The starting design was a 124-residue nanobody set against a VOC family protein from Actinomycetes. All structures and binding outcomes here were predicted by computer from a modelled interface, not measured.

Target sequence: MTRGDGTTEEAVPILRVADAAASARWYARLGFAVAWEHRFEPGLPAFVEVHRGRVRLFLSEHAGDARPDTLLYLRLNGIDAVAAEFGVPVGEEPWGRELALRDPDGNRIRVGEPVGPPPTPDP

Starting nanobody: QVQLVESGGGLVQAGGSLRLSCAASGRTSSIKYMGWFRRAPGKEREFVATIDAISGETFYTDSVKGRFTISRDHAKNTVSLQMNSLRPEDTAVYYCAAFRFYYPPSLRGGGGYWGQGTRVTVSA

In silico complex, binder last:
Amino acid sequence: MTRGDGTTEEAVPILRVADAAASARWYARLGFAVAWEHRFEPGLPAFVEVHRGRVRLFLSEHAGDARPDTLLYLRLNGIDAVAAEFGVPVGEEPWGRELALRDPDGNRIRVGEPVGPPPTPDP
Amino acid sequence: QVQLVESGGGLVQAGGSLRLSCAASGRTSSIKYMGWFRRAPGKEREFVATIDAISGETFYTDSVKGRFTISRDHAKNTVSLQMNSLRPEDTAVYYCAAFRFYYPPSLRGGGGYWGQGTRVTVSA
């Protein structure tokens, strides 16, 4: 993985998964694509990056790494299409619309909408 | 850095047992995996067994499952490989290895620390 341009800061969640290939296929339904996969040797656990635009997640098969049952909140465009893909309802919350998913390993994924610019004050 | 020293190699008859030991010294708190690899004459190095130094989870290549057991003494920073029911095809130089990362800092892969190797010969 190459470093960015040196001015972009980010947080990249690391999720505990049992089978990174199967998890990557599940996250593909959320629009993520595999960027790279790493194993130290054949037969050792995998470590995988998936991304959707600038949103990146790491999927780790290593038991000493990420802990299971992580909660993650994603802000994604097109959450109605996500709801249709997964057959789940879109909820209404005071902060906006969102839906809730569980990945194959039980990680909890809440999906809301991107935050727009602050509204222009009324004249 | 990490230094690794193997011991316990030798000559043993098929069906016998042997216990390899590897002592780690130096900056050992950064180790994520310790394990054993082997190189048979005329072959490439192959994975044998590893243990996740944090979780204790173990992994074995198929040909040694049920016969070899990897264990770690955290207090002494030692990893051992108990080899039972040895076969002539287990003949190899056995190398201790340690890895400091679960993922590489770059896509070129992760470097590891390696011992000098200990020879195991299994006679028919």

With each chain numbered sequentially, the binder's CDR3 lay across target strand residues Trp36, His38 and Phe47 and reached the loop residue Phe40. All three CDRs met the target loop from His62 to Asp65. CDR2 also covered target Leu44 and Pro45, while the framework contacted target Glu41 and Leu44. Each mutant was made from, and compared with, the best design so far, termed the template.

## Mutant F99L

Binder Phe99, in CDR3, rested against target Phe40. The predicted effect of F99L on affinity was beneficial, and the mutant became the template. Leu99 kept the contact, but the pose shifted: binder Lys32 reached target Phe40, His62 and Asp65, while binder Arg45 lost its salt bridge to target Glu41 and binder Tyr102 left target His62. The smaller hydrophobic residue may have allowed better seating.

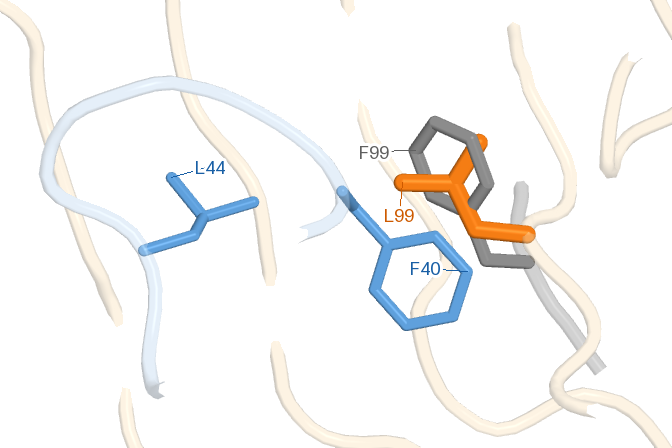
F99L, with the old side chain in gray, the new one in orange, and target Phe40 and Leu44 in blue. In every panel, a dashed line is a polar contact in that particular model; only those that persist from model to model count as bonds in the text.

## Mutant L99D

L99D put a carboxylate where binder Leu99 met target Phe40. The mutant was predicted to associate far less readily than the template. No reliable pose emerged, plausibly because burying a charge against a nonpolar ring is costly.

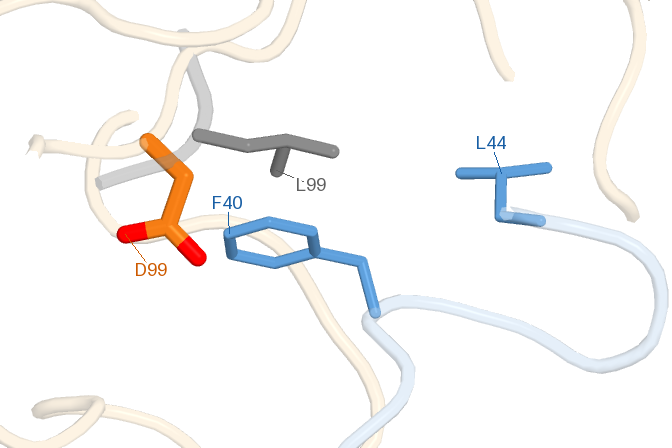
L99D superimposed on the template pose, with target Phe40 and Leu44.

## Mutant L99W

L99W exchanged the same leucine, beside target Phe40, for a bulky indole. Under this replacement, modelled affinity fell sharply. The binder could not be placed with confidence, and tryptophan was perhaps too large for the space.

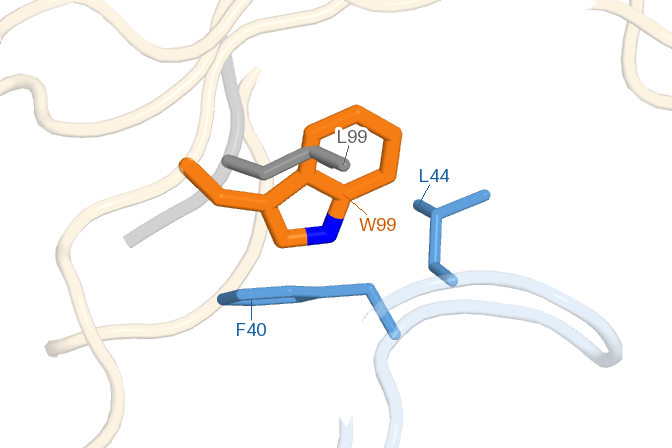
L99W overlaid on the template pose, beside target Phe40 and Leu44.

## Mutant D52F

Binder Asp52, in CDR2, formed a hydrogen bond to the backbone of target Gly64. D52F was predicted to weaken the interaction greatly. The binding geometry was uncertain; a phenyl ring cannot make that bond and may also have crowded the loop.

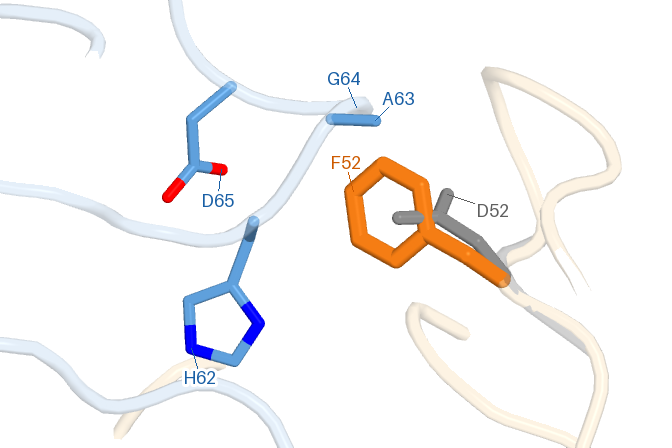
D52F on the template pose, with target His62, Ala63, Gly64 and Asp65.

## Mutant L99V

L99V shortened the binder side chain touching target Phe40. The mutant's computed affinity appeared far lower than the template's. No dependable pose was found, suggesting that hydrophobicity alone was insufficient and that β-branched valine lacked leucine's reach or shape.

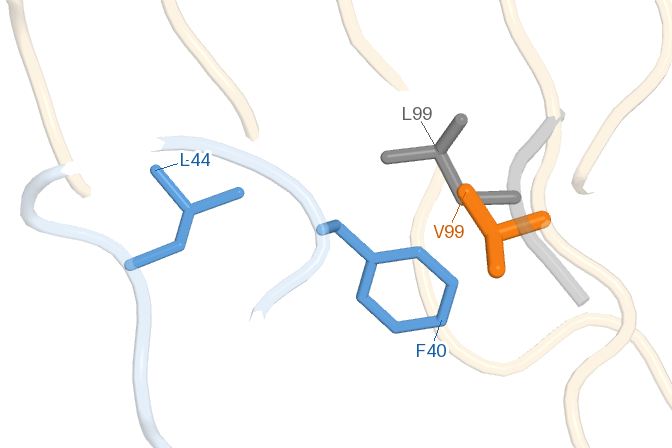
L99V placed on the template pose, near target Phe40 and Leu44.

## Mutant P105N

Binder Pro105, in CDR3, lay against target Trp36 and His38. The expected effect of P105N on affinity was detrimental. Asn105 made no lasting contact, and in the shifted pose binder Asp52 and Ile54 lost target Gly64, while binder Lys32 left target Phe40. Proline probably supplied both a compact nonpolar surface and a restraint on the loop.

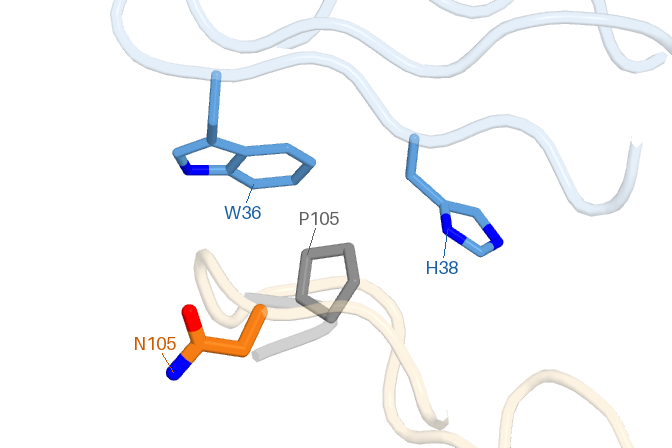
P105N with target Trp36 and His38.

## Mutant L99Y

L99Y introduced a phenol where binder Leu99 contacted target Phe40. This mutant was modelled as associating much less readily than the template. Tyr99 retained Phe40 and hydrogen-bonded to target Glu41, but binder Asp52, Glu57 and Phe101 lost target Gly64, Ala63 and Trp36, respectively. Accommodating the longer side chain apparently cost more than the new bond returned.

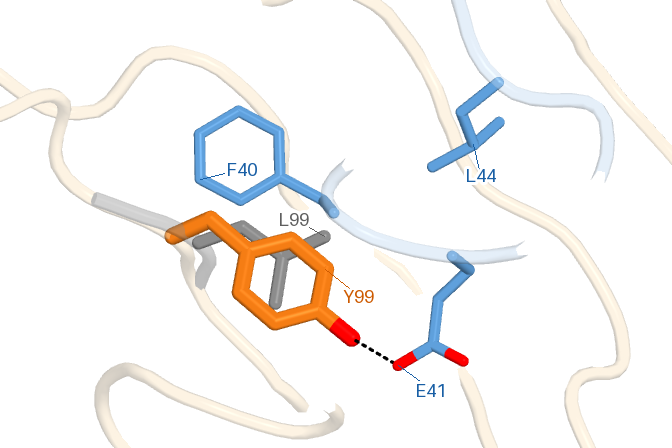
L99Y with target Phe40, Glu41 and Leu44.

## Mutant F59V

Binder Phe59, in CDR2, covered target Leu44 and Pro45. Under F59V, predicted affinity dropped steeply. No trustworthy pose resulted; valine was probably too small to cover this hydrophobic patch.

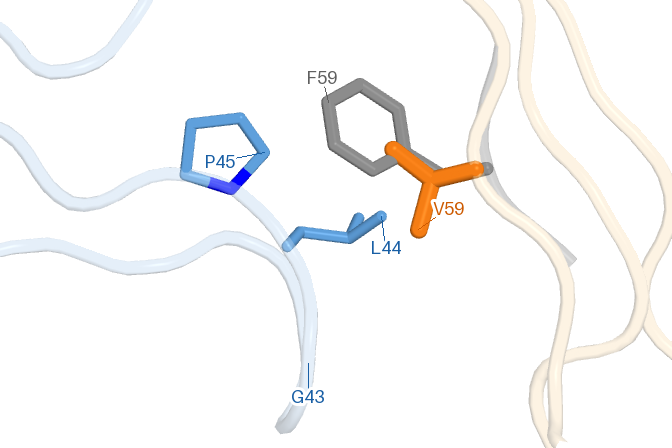
F59V with target Gly43, Leu44 and Pro45.

## Mutant K32L

Binder Lys32, in CDR1, lay along target Phe40 and His62 and formed a salt bridge with target Asp65. K32L greatly weakened the modelled interaction. The pose was unresolved, possibly because leucine offered nonpolar surface but no partner for the carboxylate.

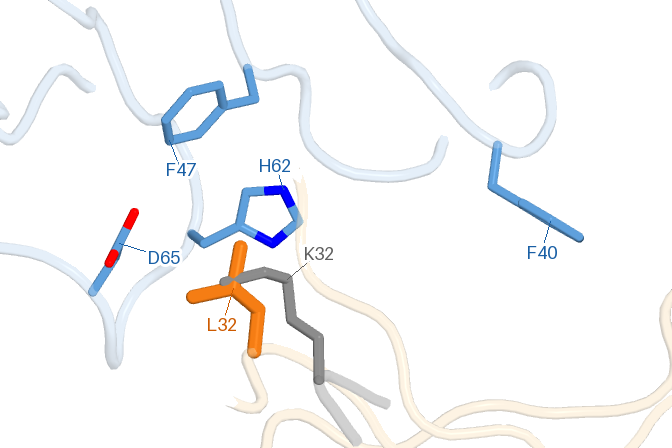
K32L with target Phe40, Phe47, His62 and Asp65.

## Mutant T50A

Binder Thr50, in CDR2, touched target Leu44. The predicted affinity of the T50A mutant was higher than the template's, and the replacement was carried forward. Ala50 only grazed Leu44, and binder Glu57 lost target Ala63. The contacts did not explain the gain, although removing a hydroxyl beside a hydrophobic residue may have helped.

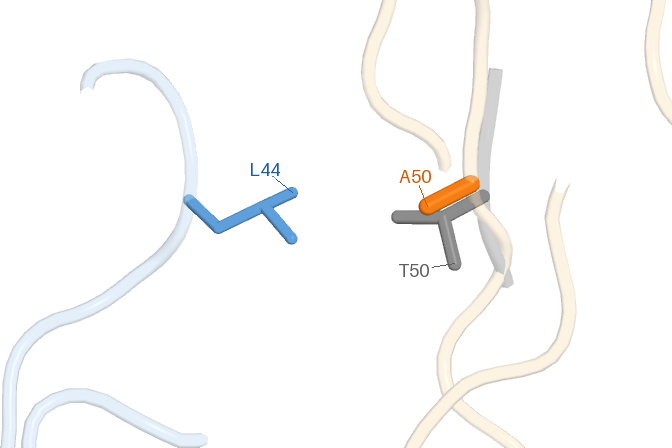
T50A with target Leu44.

## Mutant F101I

Binder Phe101, in CDR3, sat among target Trp36, His38, Phe40 and Phe47. The computed effect of F101I on affinity was strongly detrimental. Ile101 kept only target Phe47 from that group and touched target His62 and Asp65 instead. Binder Lys32 traded target Phe40 and Asp65 for a hydrogen bond to the target Ala63 backbone, and binder Asp52 lost target Gly64. The aromatic cluster seemed to favor a flat ring.

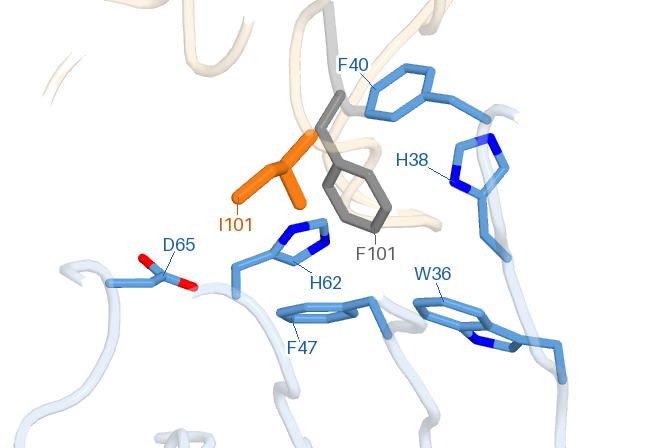
F101I with target Trp36, His38, Phe40, Phe47, His62 and Asp65.

## Mutant L99P

L99P substituted proline for the binder leucine facing target Phe40. The mutant was expected to associate far less readily than the template. It had no well-defined pose; proline reaches less far and may have distorted the CDR3 backbone.

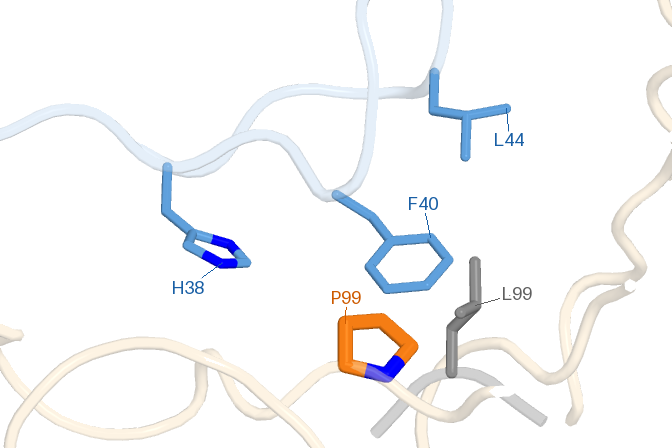
L99P with target His38, Phe40 and Leu44.

## Mutant P105L

P105L put a larger, more flexible side chain where binder Pro105 met target Trp36 and His38. Under this replacement, predicted affinity declined. Leu105 held only His38, and the pose moved. Binder Phe47 and Ala50 gained target Phe40, but binder Phe37 left target Glu41, and binder Asp52 approached the like-charged target Asp65. Together with P105N, this pointed to a need for proline's shape.

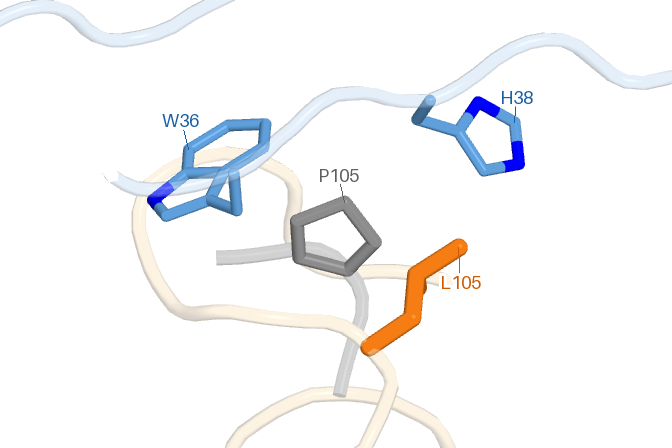
P105L with target Trp36 and His38.

## Mutant S55G

Binder Ser55, in CDR2, rested on target Ala63. S55G strengthened the predicted interaction and was kept in the template. Gly55 only brushed target Ala63 and Gly64, but the pose shifted. Binder Asp52 gained a hydrogen bond to the Ala63 backbone, and binder Tyr102 recovered its packing and backbone hydrogen bond with target His62. Binder Lys32 and Tyr33 left target Phe40, and the Lys32 salt bridge opened. Glycine's small size and flexibility may have let CDR2 fit the target loop more closely.

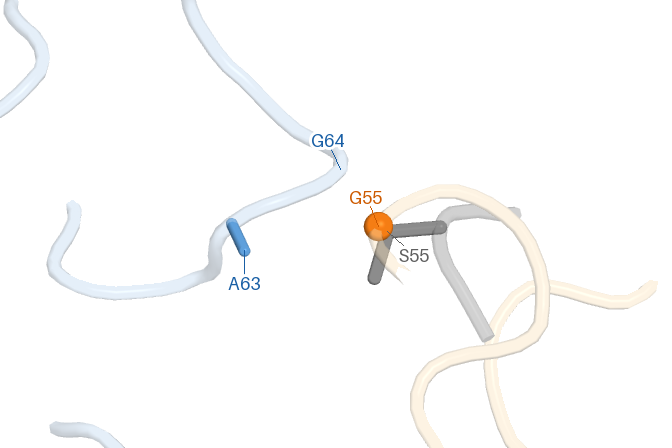
S55G with target Ala63 and Gly64.

## Mutant K32Y

Binder Lys32 now had no persistent target contact. The modelled affinity of the K32Y mutant appeared lower than the template's. Tyr32 touched target Phe40 and His62 and hydrogen-bonded to target Asp65, but in the altered pose binder Asp52 and Tyr102 lost their hydrogen bonds to that loop. Those bonds were probably worth more than the added contacts.

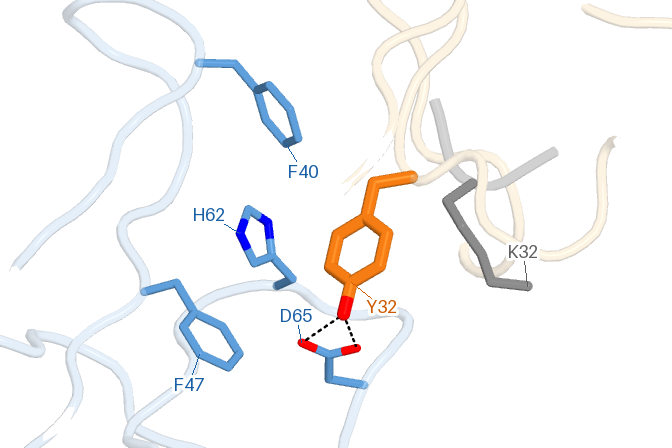
K32Y with target Phe40, Phe47, His62 and Asp65.

## Mutant Y33L

Binder Tyr33, in CDR1, leaned on target His62 and hydrogen-bonded to it. The predicted effect of Y33L on affinity was unfavorable. Leu33 contacted target Phe40 instead, which apparently did not compensate for losing the ring and hydroxyl at the histidine.

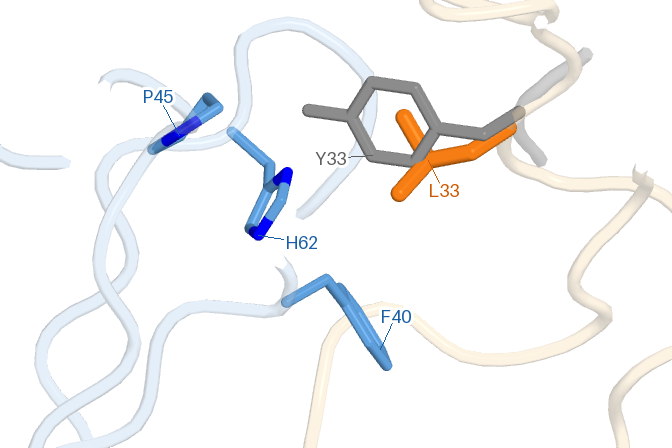
Y33L with target Phe40, Pro45 and His62.

## Mutant Y102A

Binder Tyr102, in CDR3, spanned target His62, Gly64 and Asp65, with a backbone hydrogen bond to His62. The Y102A mutant was predicted to associate much less readily than the template. Ala102 made no stable contact and the binder moved, restoring the Lys32 salt bridge but separating binder Asp52 from the target backbone and binder Pro104 from target His38. The tyrosine ring likely braced this arrangement.

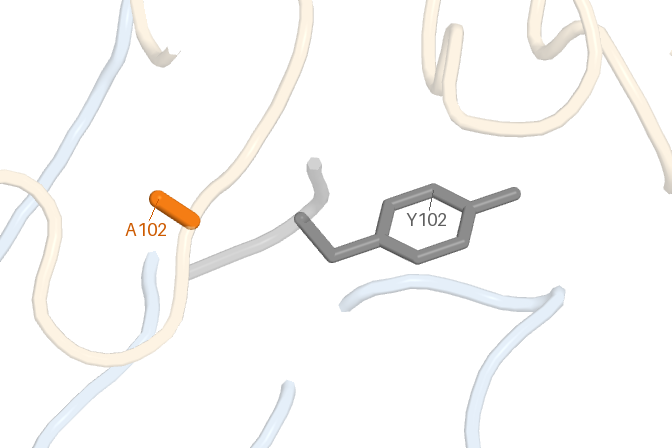
Y102A, with the earlier binder superimposed on the new pose and no target residue near enough to draw.

## Mutant L99F

L99F restored the original residue where binder Leu99 touched target Phe40. Under this replacement, computed affinity moved downward. Phe99 kept that contact, while binder Tyr33 gained target Phe40 and binder Glu57 gained target Ala63. These contacts did not explain the decline, but the outcome agreed with that of F99L.

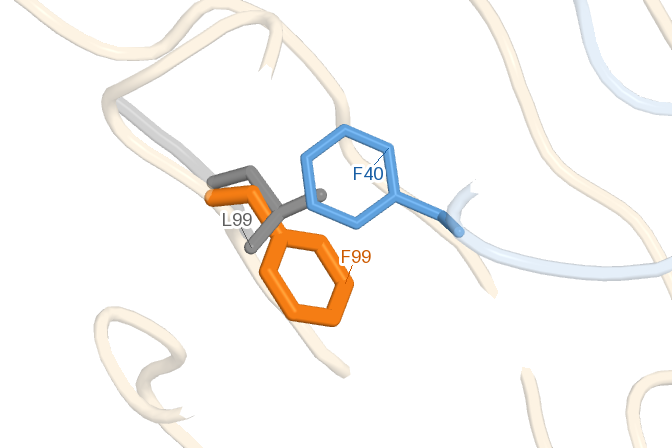
L99F with target Phe40.

## Final design and target preferences

The best design was F99L+T50A+S55G. It was predicted to bind far better than the starting nanobody, with moderate confidence in the modelled interface.

Final sequence: QVQLVESGGGLVQAGGSLRLSCAASGRTSSIKYMGWFRRAPGKEREFVAAIDAIGGETFYTDSVKGRFTISRDHAKNTVSLQMNSLRPEDTAVYYCAALRFYYPPSLRGGGGYWGQGTRVTVSA

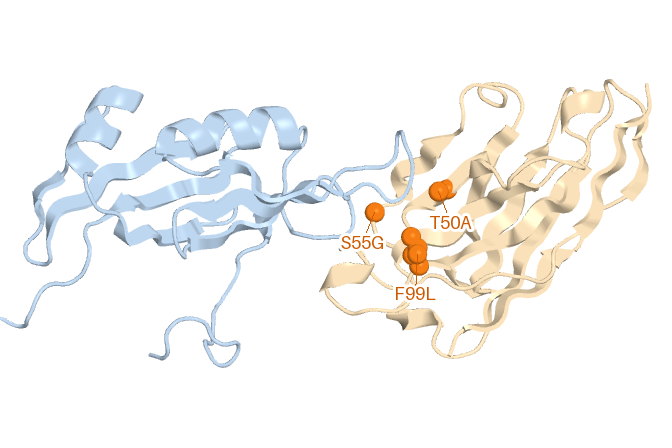
The final complex, with the target in pale blue, the binder in pale orange and the side chains changed by F99L+T50A+S55G as orange spheres.

The predictions favored a binder that combined fitted nonpolar packing with a polar hold on the target loop from His62 to Asp65. That hold came from binder Asp52, which hydrogen-bonded to the target backbone, and from binder Tyr33 and Tyr102 at target His62. Nearby, glycine was preferred to serine at binder position 55, and lysine to leucine or tyrosine at position 32, although Lys32 ended without a steady contact.

For packing, the predictions favored binder Leu99 against target Phe40, with aromatic Phe101 and rigid Pro105 in the CDR3 segment facing the target strands. Over target Leu44 and Pro45, they favored the ring of binder Phe59, accompanied by a small Ala50. They disfavored shrinking the aromatics at binder positions 33, 59, 101 and 102, and placing acidic, short or aromatic residues at position 99. New contacts did not pay when they came at the expense of the hydrogen bonds from binder Asp52.